Client: The target is a BON domain-containing protein from a Gemmataceae bacterium.

Its sequence: MTLDTHECRIDPGCQEILDELEARVRNSLGGRLQDFRILRQDGCLILQGRATSYYVKQLAQHHVQACSELPVLANDIEVV

My starting antibody Fv: VH: EVQLQESGPSLVKPSQTLSLTCSVTGDSVTSNLWSWIRKFPGNKLEYMGYINPGGGTYYHPSLKSRISITRDTSKNQYYLQLNSVTTEDTATYYCARMPFIYWGQGTSVTVSS VL: DIVLTQSPATLSVTPGDSVSLSCRASQSVSRFFHWYQQKSHESPRLLIKYASTLHSGIPSRFSGSGSGTDFTLSINSVETEDFGMYFCQQPDFSSVTFGGGTKLEIK

This is the structural model for those sequences.
Amino acid sequence: MTLDTHECRIDPGCQEILDELEARVRNSLGGRLQDFRILRQDGCLILQGRATSYYVKQLAQHHVQACSELPVLANDIEVV
Amino acid sequence: EVQLQESGPSLVKPSQTLSLTCSVTGDSVTSNLWSWIRKFPGNKLEYMGYINPGGGTYYHPSLKSRISITRDTSKNQYYLQLNSVTTEDTATYYCARMPFIYWGQGTSVTVSS
Amino acid sequence: DIVLTQSPATLSVTPGDSVSLSCRASQSVSRFFHWYQQKSHESPRLLIKYASTLHSGIPSRFSGSGSGTDFTLSINSVETEDFGMYFCQQPDFSSVTFGGGTKLEIK
């Protein structure tokens, strides 16, 4: 399987940006989203955490997609 | 390479509906947030809204009563409808993928009798 | 909405001059802040992402600085192809806003 340059590209300094994005999403959603993490895998993103609703799970993904060039491979946020 | 191309009428009469198409190649309209942005005479940019991977939409509050963004996944296109236009809707309209690295070329729309 | 205020509205310069453009946000956007250039009859082009990261293919004479609310775009030794409009932008998905623009024009 070949990952094309337009899907999962790694950018220098990307981890710093992802750490800040993680913090911003946590602050925006507060207690409605717990244990939120953005993981990198092969230049793509995997979202993890626990959300109080499917709406909050989707909002977390929208925050990431609005700010990050890296694609979201999976949204593994659990609705609890 | 992701490419976006706007198409639609360049002239629309007041009170009518403006309808525009964004044709996307190199990516799927279901993979990200796909947006409409317009630039007024005088160079002011206004964000209008997006459609998300699941088909849900967000609209800027100033437009929410008049705007609709839809898509056709089989054609890999998404659309703008803006109802009840006035001369104040005269602008260049762009489609763009968030986070706005990829823009269409823009299409100029004049609202005039 | 987060208001982005750009200044000055117009900069008149001679090629070879170095310039700085300012943008101020009404509340903190951390470094989720981007700069775009738009020349006549063209689409906006991303110059600087995340306040200070130069986008691929953009000449090194462009640089960005700032975090939080105060941001600067600098052009070291302006070239003739640099004249046009410059916009700042913050990407909050529910309230994306742009600055009013700075026109860079030949003196």
């Amino acid at each position: 399987m070949t990952l094309d340059t337009h899907e999962c590209r790694i950018d220098p300094g990307c981890q710093e940006i992802l750490d800040e994005l993680e913090a911003r999403v946590r602050n925006s959603l507060g207690g409605r989203l717990q244990d939120f993490r953005i993981l990198r895998q092969d230049g793509c993103l995997i979202l993890q955490g626990r959300a109080t609703s499917y709406y909050v799970k989707q909002l977390a993904q929208h925050h990431v997609q609005a700010c990050s060039e890296l694609p979201v491979l999976a949204n593994d946020i659990e609705v609890v | 390479e992701v490419q976006l191309q706007e198409s639609g009428p360049s002239l629309v009469k007041p009170s009518q509906t403006l309808s525009l198409t964004c044709s996307v190649t190199g990516d799927s309209v279901t993979s990200n947030l796909w947006s409409w942005i317009r630039k007024f005479p005088g160079n002011k940019l206004e964000y209008m809204g997006y459609i998300n991977p699941g088909g849900g939409t967000y609209y800027h509050p100033s437009l929410k009563s008049r705007i609709s963004i839809t898509r056709d996944t089989s054609k890999n296109q998404y659309y703008l409808q803006l109802n009840s236009v006035t001369t104040e809707d005269t602008a260049t309209y762009y489609c763009a993928r968030m986070p706005f690295i990829y823009w269409g070329q823009g299409t100029s729309v004049t609202v005039s009798s | 909405d987060i208001v982005l205020t750009q200044s000055p509205a117009t900069l008149s310069v001679t090629p070879g001059d170095s310039v700085s453009l300012s943008c101020r946000a009404s509340q903190s956007v951390s470094r989720f802040f981007h700069w775009y250039q738009q020349k006549s009859h063209e689409s906006p082009r991303l110059l600087i992402k995340y306040a200070s990261t130069l986008h691929s293919g953009i000449p090194s004479r462009f640089s960005g600085s700032g975090s939080g609310t105060d941001f600067t775009l600098s052009i070291n030794s302006v070239e003739t192809e640099d004249f046009g409009m410059y916009f700042c932008q913050q990407p909050d998905f529910s309230s994306v806003t742009f600055g009013g623009g700075t026109k860079l024009e030949i003196k």

What is the site like?

Consultant: It is mostly helical: I17, E20, L21 and R24, then L59, Q61, H62, H63 and Q65 to C67, followed by loop residues S68 and E69. Antibody residues are marked heavy or light and numbered sequentially along each chain; unmarked residues are the target's. All structures and outcomes here are computed, not measured.

Client: What does light S30D + R31W + P91Y do?

Consultant: It is predicted to bind far worse, so the start remains the baseline. Light R31 forms salt bridges with E16 and E20, light P91 rests on C67, and light S30 grazes R24. The aromatics may crowd the site, but this candidate has no reliable pose to check.

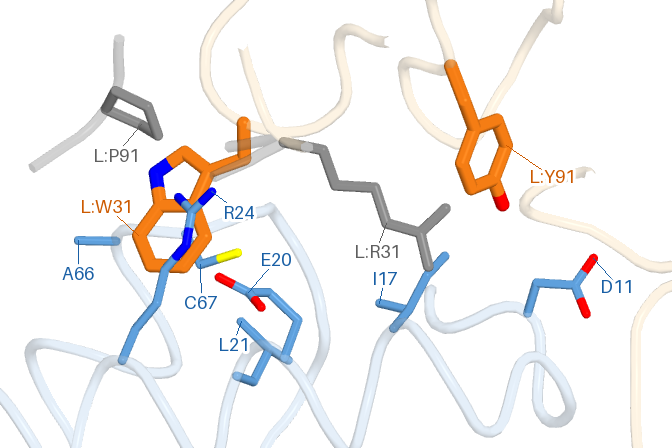
Light R31W + P91Y near E20, R24 and C67, with old side chains gray, new ones orange and target residues blue. Dashes in these pictures mark polar contacts in a single prediction; the text follows the consensus of the predictions, so the two can differ.

Client: And heavy M98Q + light V29Y + light D92H?

Consultant: That comes out far behind in the prediction. Heavy M98 lies against A66, while light V29 and light D92 only skim R24 and H63, respectively. The replacements cannot be placed confidently, leaving the cause open.

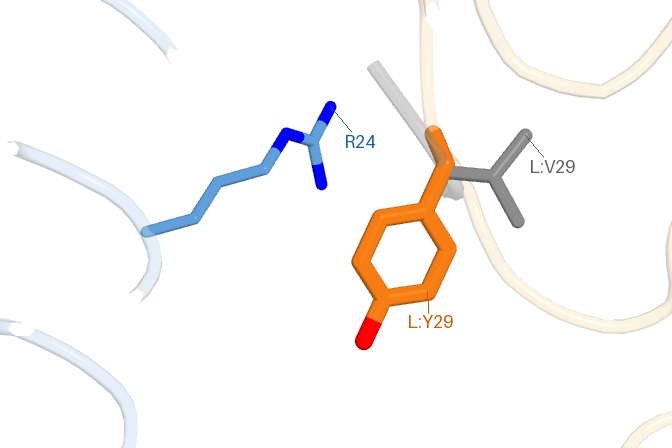
Light V29Y beside R24.

Client: What about heavy G26D?

Consultant: Predicted binding is about the same, and the baseline stays. Neither glycine nor aspartate at this CDR-H1 position keeps contact with the target. Heavy Y50 loses its hydrogen bond to H62, apparently at little cost.

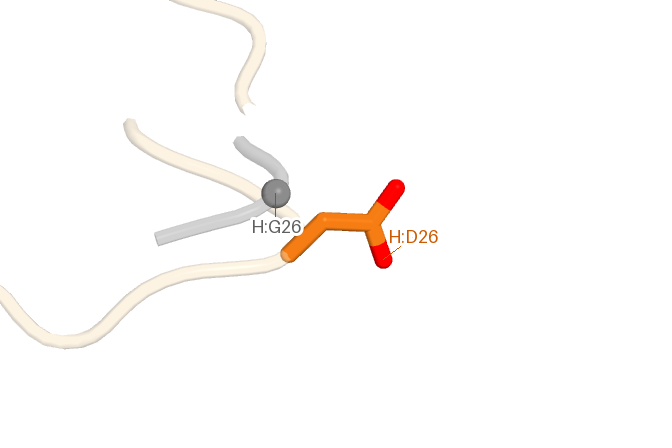
Heavy G26D, with no target residue close enough to draw.

Client: How does heavy L33R + light F93W fare?

Consultant: It is predicted to bind far worse. Heavy L33 covers H62, Q65 and A66; arginine keeps only Q65, hydrogen-bonding to its backbone. Light F93 lies against L59, H62 and H63; tryptophan meets V25 and H63, with a backbone hydrogen bond to H62. The pose shifts and heavy N52 leaves H62, suggesting the larger pair fits poorly.

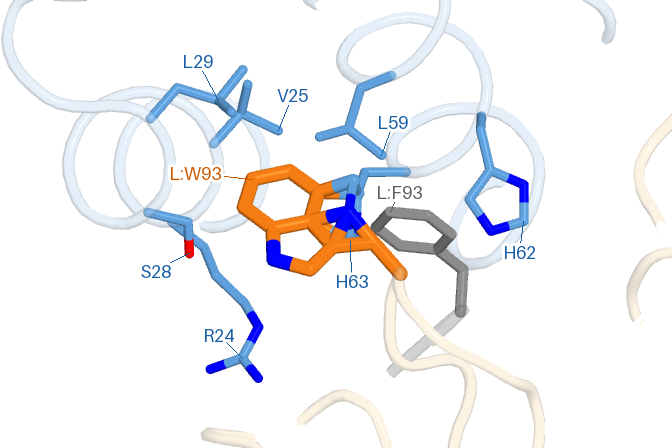
Light F93W among V25, L59, H62 and H63.

Client: And heavy N32D?

Consultant: This candidate comes out behind in the prediction. Either residue only brushes Q65, but heavy S31 loses its backbone hydrogen bond to Q65 and heavy P99 leaves C67. The added charge may unsettle CDR-H1.

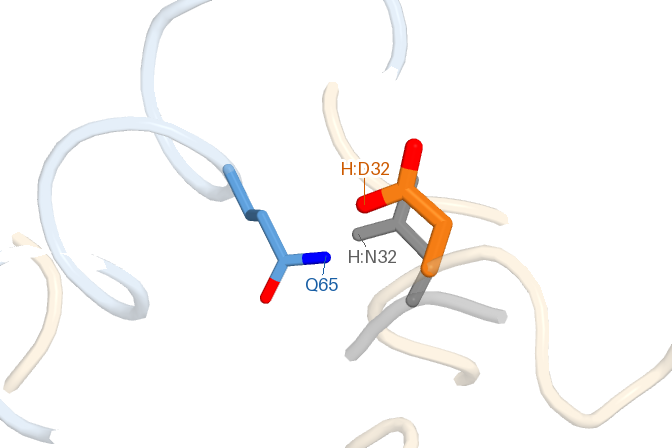
Heavy N32D beside Q65.

Client: What happens with heavy G26S + heavy N52Q + light R31W?

Consultant: Predicted binding is far worse, with no dependable pose. Heavy G26 has no lasting contact, but heavy N52 hydrogen-bonds to H62 and light R31 pairs with E16 and E20. Light R31W is again a suspect, though not isolated.

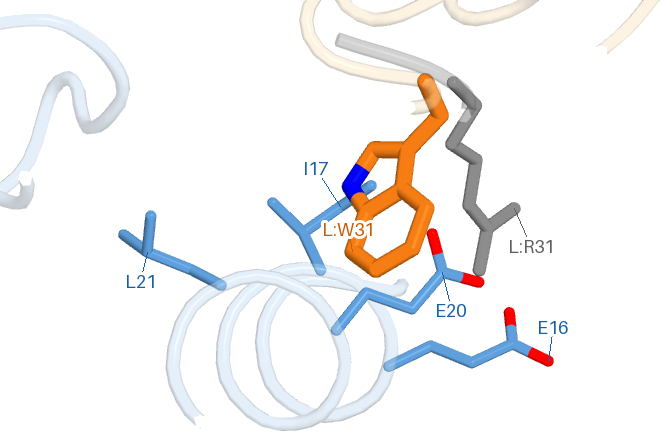
Light R31W laid onto the baseline's pose, near E16, I17 and E20.

Client: What about heavy P53N + light P91L?

Consultant: It is predicted to bind better and becomes the baseline. In CDR-H2, proline's contact with Q65 gives way to an asparagine hydrogen bond to H62, while heavy Y50 loses its own. In CDR-L3, leucine keeps proline's contact with C67, and neighbouring light D92 gains a salt bridge with R24. Either change could be responsible.

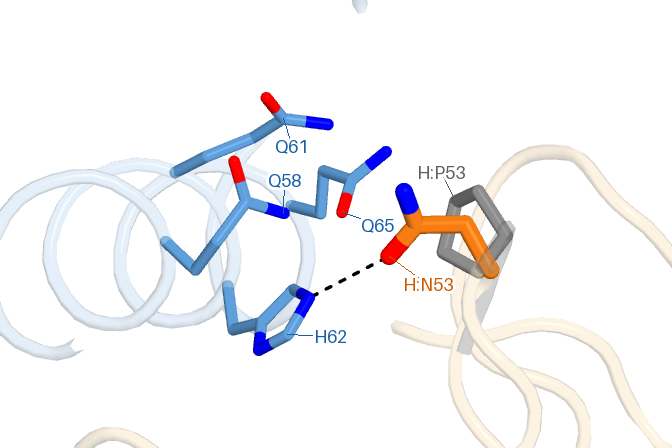
Heavy P53N near Q61, H62 and Q65.

Client: And heavy M98R + light K49S?

Consultant: The prediction puts it far behind the new baseline. Arginine still touches A66, but brings a charge against a nonpolar side chain. Light K49, in the framework, forms salt bridges with E7 and E69, whereas serine scarcely reaches E69. Both changes plausibly cost something.

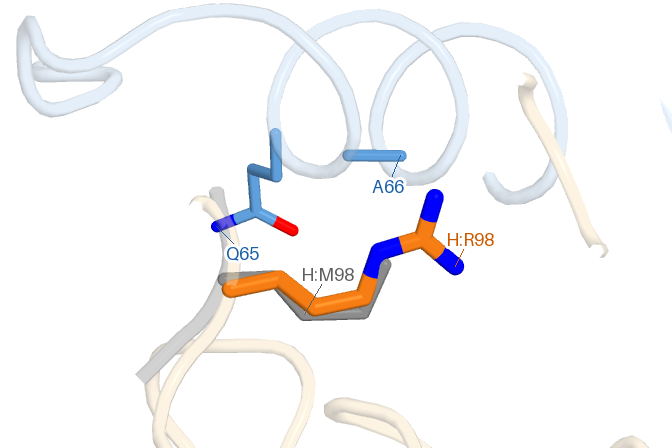
Heavy M98R beside Q65 and A66.

Client: How about heavy P99E + light R31W + light F93S?

Consultant: It is predicted to bind far worse, and its pose is uncertain. In the baseline, heavy P99 lies along C67 to E69, light R31 meets E16, I17 and E20, and light F93 spans R24, V25, S28, H63 and C67. Glutamate may repel E69, tryptophan may not fit, and serine probably leaves a gap.

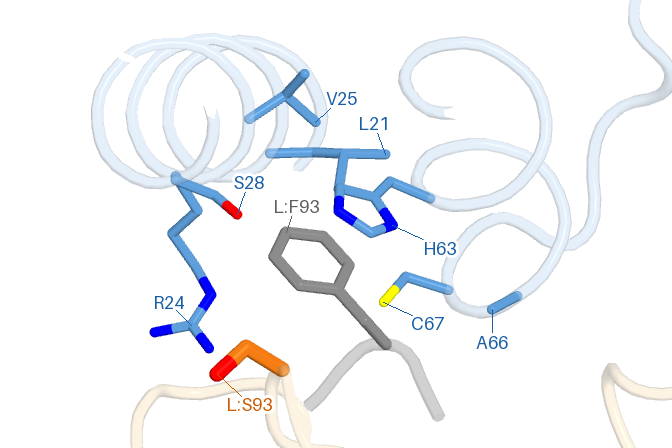
Light F93S laid onto the baseline's pose, near R24, V25 and H63.

Client: What does heavy N32L + heavy P99N + light R31L do?

Consultant: It comes out far behind in the prediction. Heavy L32 reaches P71, where asparagine only grazed Q65. However, heavy N99 keeps E69 but loses C67 and S68, and light L31 keeps only I17. Heavy N53 also releases H62. The lost contacts seem to outweigh the new one.

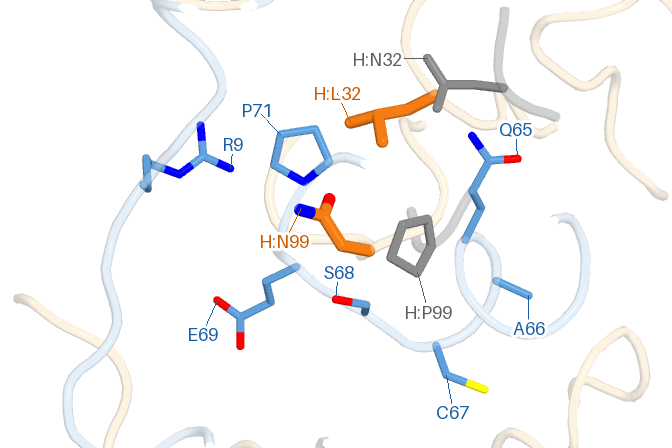
Heavy N32L + P99N near C67, S68, E69 and P71.

Client: And heavy L33I + light R31I + light F93L?

Consultant: This one comes out ahead in the prediction and is the new baseline. Heavy I33 still covers H62, Q65 and A66. Light I31 gives up arginine's salt bridges and sits against I17 and E20, while light S30 gains a hydrogen bond to E20. The smaller light L93 retains R24, V25 and H63. Those salt bridges therefore look dispensable, although no single change can take the credit.

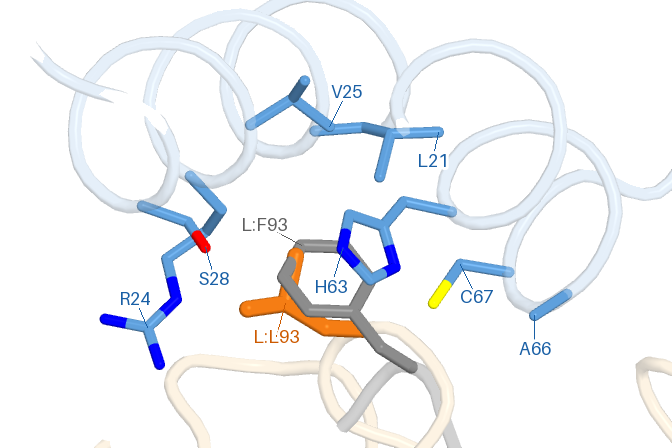
Light F93L among R24, V25 and H63.

Client: What about heavy I33T + P99I?

Consultant: It is predicted to bind far worse. Threonine loses isoleucine's packing and only skims Q65, while heavy I99 holds E69 without C67 or S68. Heavy N52 and heavy N53 gain hydrogen bonds to Q65, which apparently cannot replace the close fit.

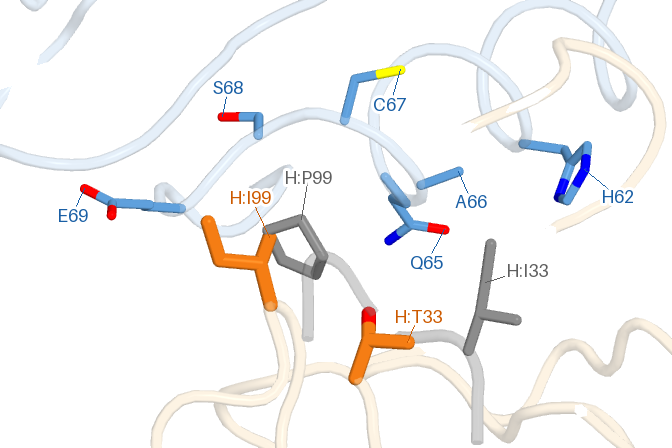
Heavy I33T + P99I near H62, Q65, C67 and E69.

Client: How does light S94F fare?

Consultant: It is predicted to bind better and joins the baseline. This CDR-L3 serine hydrogen-bonds to H62 and H63; phenylalanine instead leans on L59. Covering that hydrophobic side chain probably helps. So may new hydrogen bonds from heavy N53 to H62, light V29's backbone to R24, and light Y50 to E69's backbone, although heavy Y50 leaves H62.

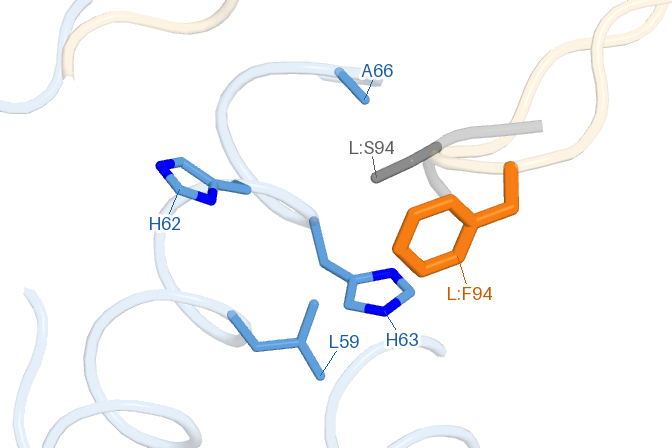
Light S94F near L59, H62 and H63.

Client: And light V29I + F32Y + D92E?

Consultant: That falls far behind in the prediction, with no trustworthy pose. All these positions meet R24 in the baseline: light V29 through its backbone, light D92 by a salt bridge, and light F32 by packing that extends to E20, L21 and C67. An added hydroxyl or longer side chains may disrupt this cluster.

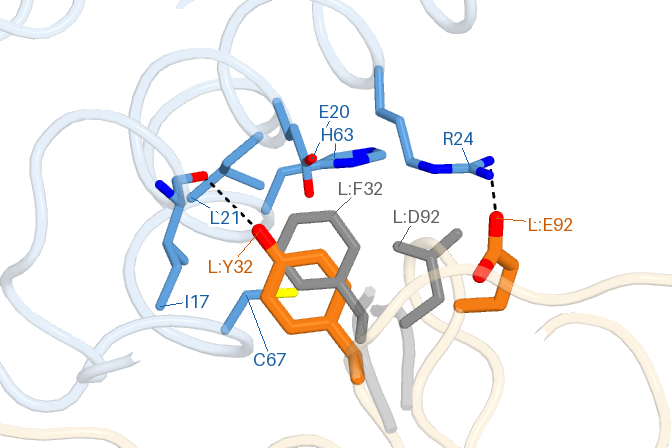
Light F32Y + D92E near E20, L21, R24 and C67.

Client: What happens with heavy I33V + N52W?

Consultant: It is predicted to bind far worse. Valine keeps isoleucine's partners. Tryptophan spreads over Q58, L59 and H62 but loses asparagine's hydrogen bond to H62. Heavy N53, light V29 and light S30 also lose their bonds to H62, R24 and E20, respectively. Others form, but the bulky ring may displace a better arrangement.

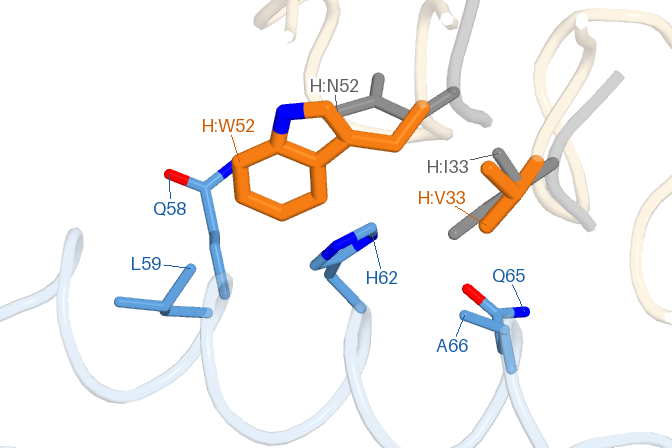
Heavy I33V + N52W near Q58, L59, H62 and A66.

Client: Which design is best overall?

Consultant: The one carrying heavy L33I + P53N and light R31I + P91L + F93L + S94F. It is predicted to bind far better than the start, with a confidently modelled interface.

Its sequence: VH: EVQLQESGPSLVKPSQTLSLTCSVTGDSVTSNIWSWIRKFPGNKLEYMGYINNGGGTYYHPSLKSRISITRDTSKNQYYLQLNSVTTEDTATYYCARMPFIYWGQGTSVTVSS VL: DIVLTQSPATLSVTPGDSVSLSCRASQSVSIFFHWYQQKSHESPRLLIKYASTLHSGIPSRFSGSGSGTDFTLSINSVETEDFGMYFCQQLDLFSVTFGGGTKLEIK

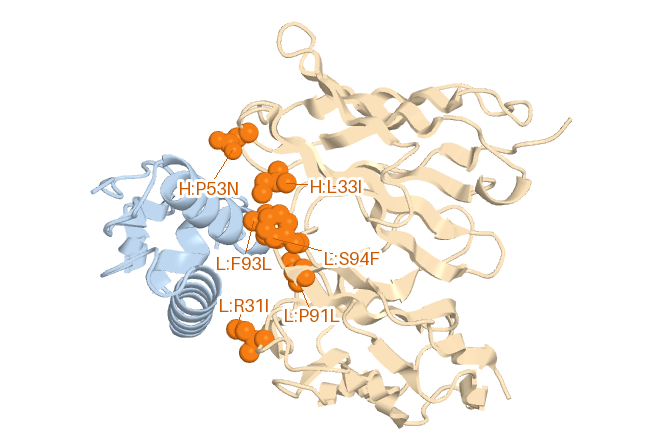
The final complex, with the target pale blue, the binder pale orange and side chains that differ from the start as orange spheres.

Client: What does this target want from a binder?

Consultant: The predictions favor fitted nonpolar side chains: heavy I33 and heavy M98 over A66, heavy P99 along C67 to E69, light I31 on I17, light F32 on L21 and C67, light L93 against H62 and H63, and light F94 on L59. Only light S94F shows its benefit in isolation.

Around these, they favor small amides at heavy N52 and heavy N53 for H62, light D92's acid and light L91's backbone for R24, and light K49's positive charge for E69, with light Y50 bonding to the nearby target backbone.

They disfavor aspartate at heavy 32. On evidence from combined changes only, they also argue against tryptophan at light 31, light 93 or heavy 52, polar or charged residues at heavy 33 or heavy 98, and replacing heavy P99.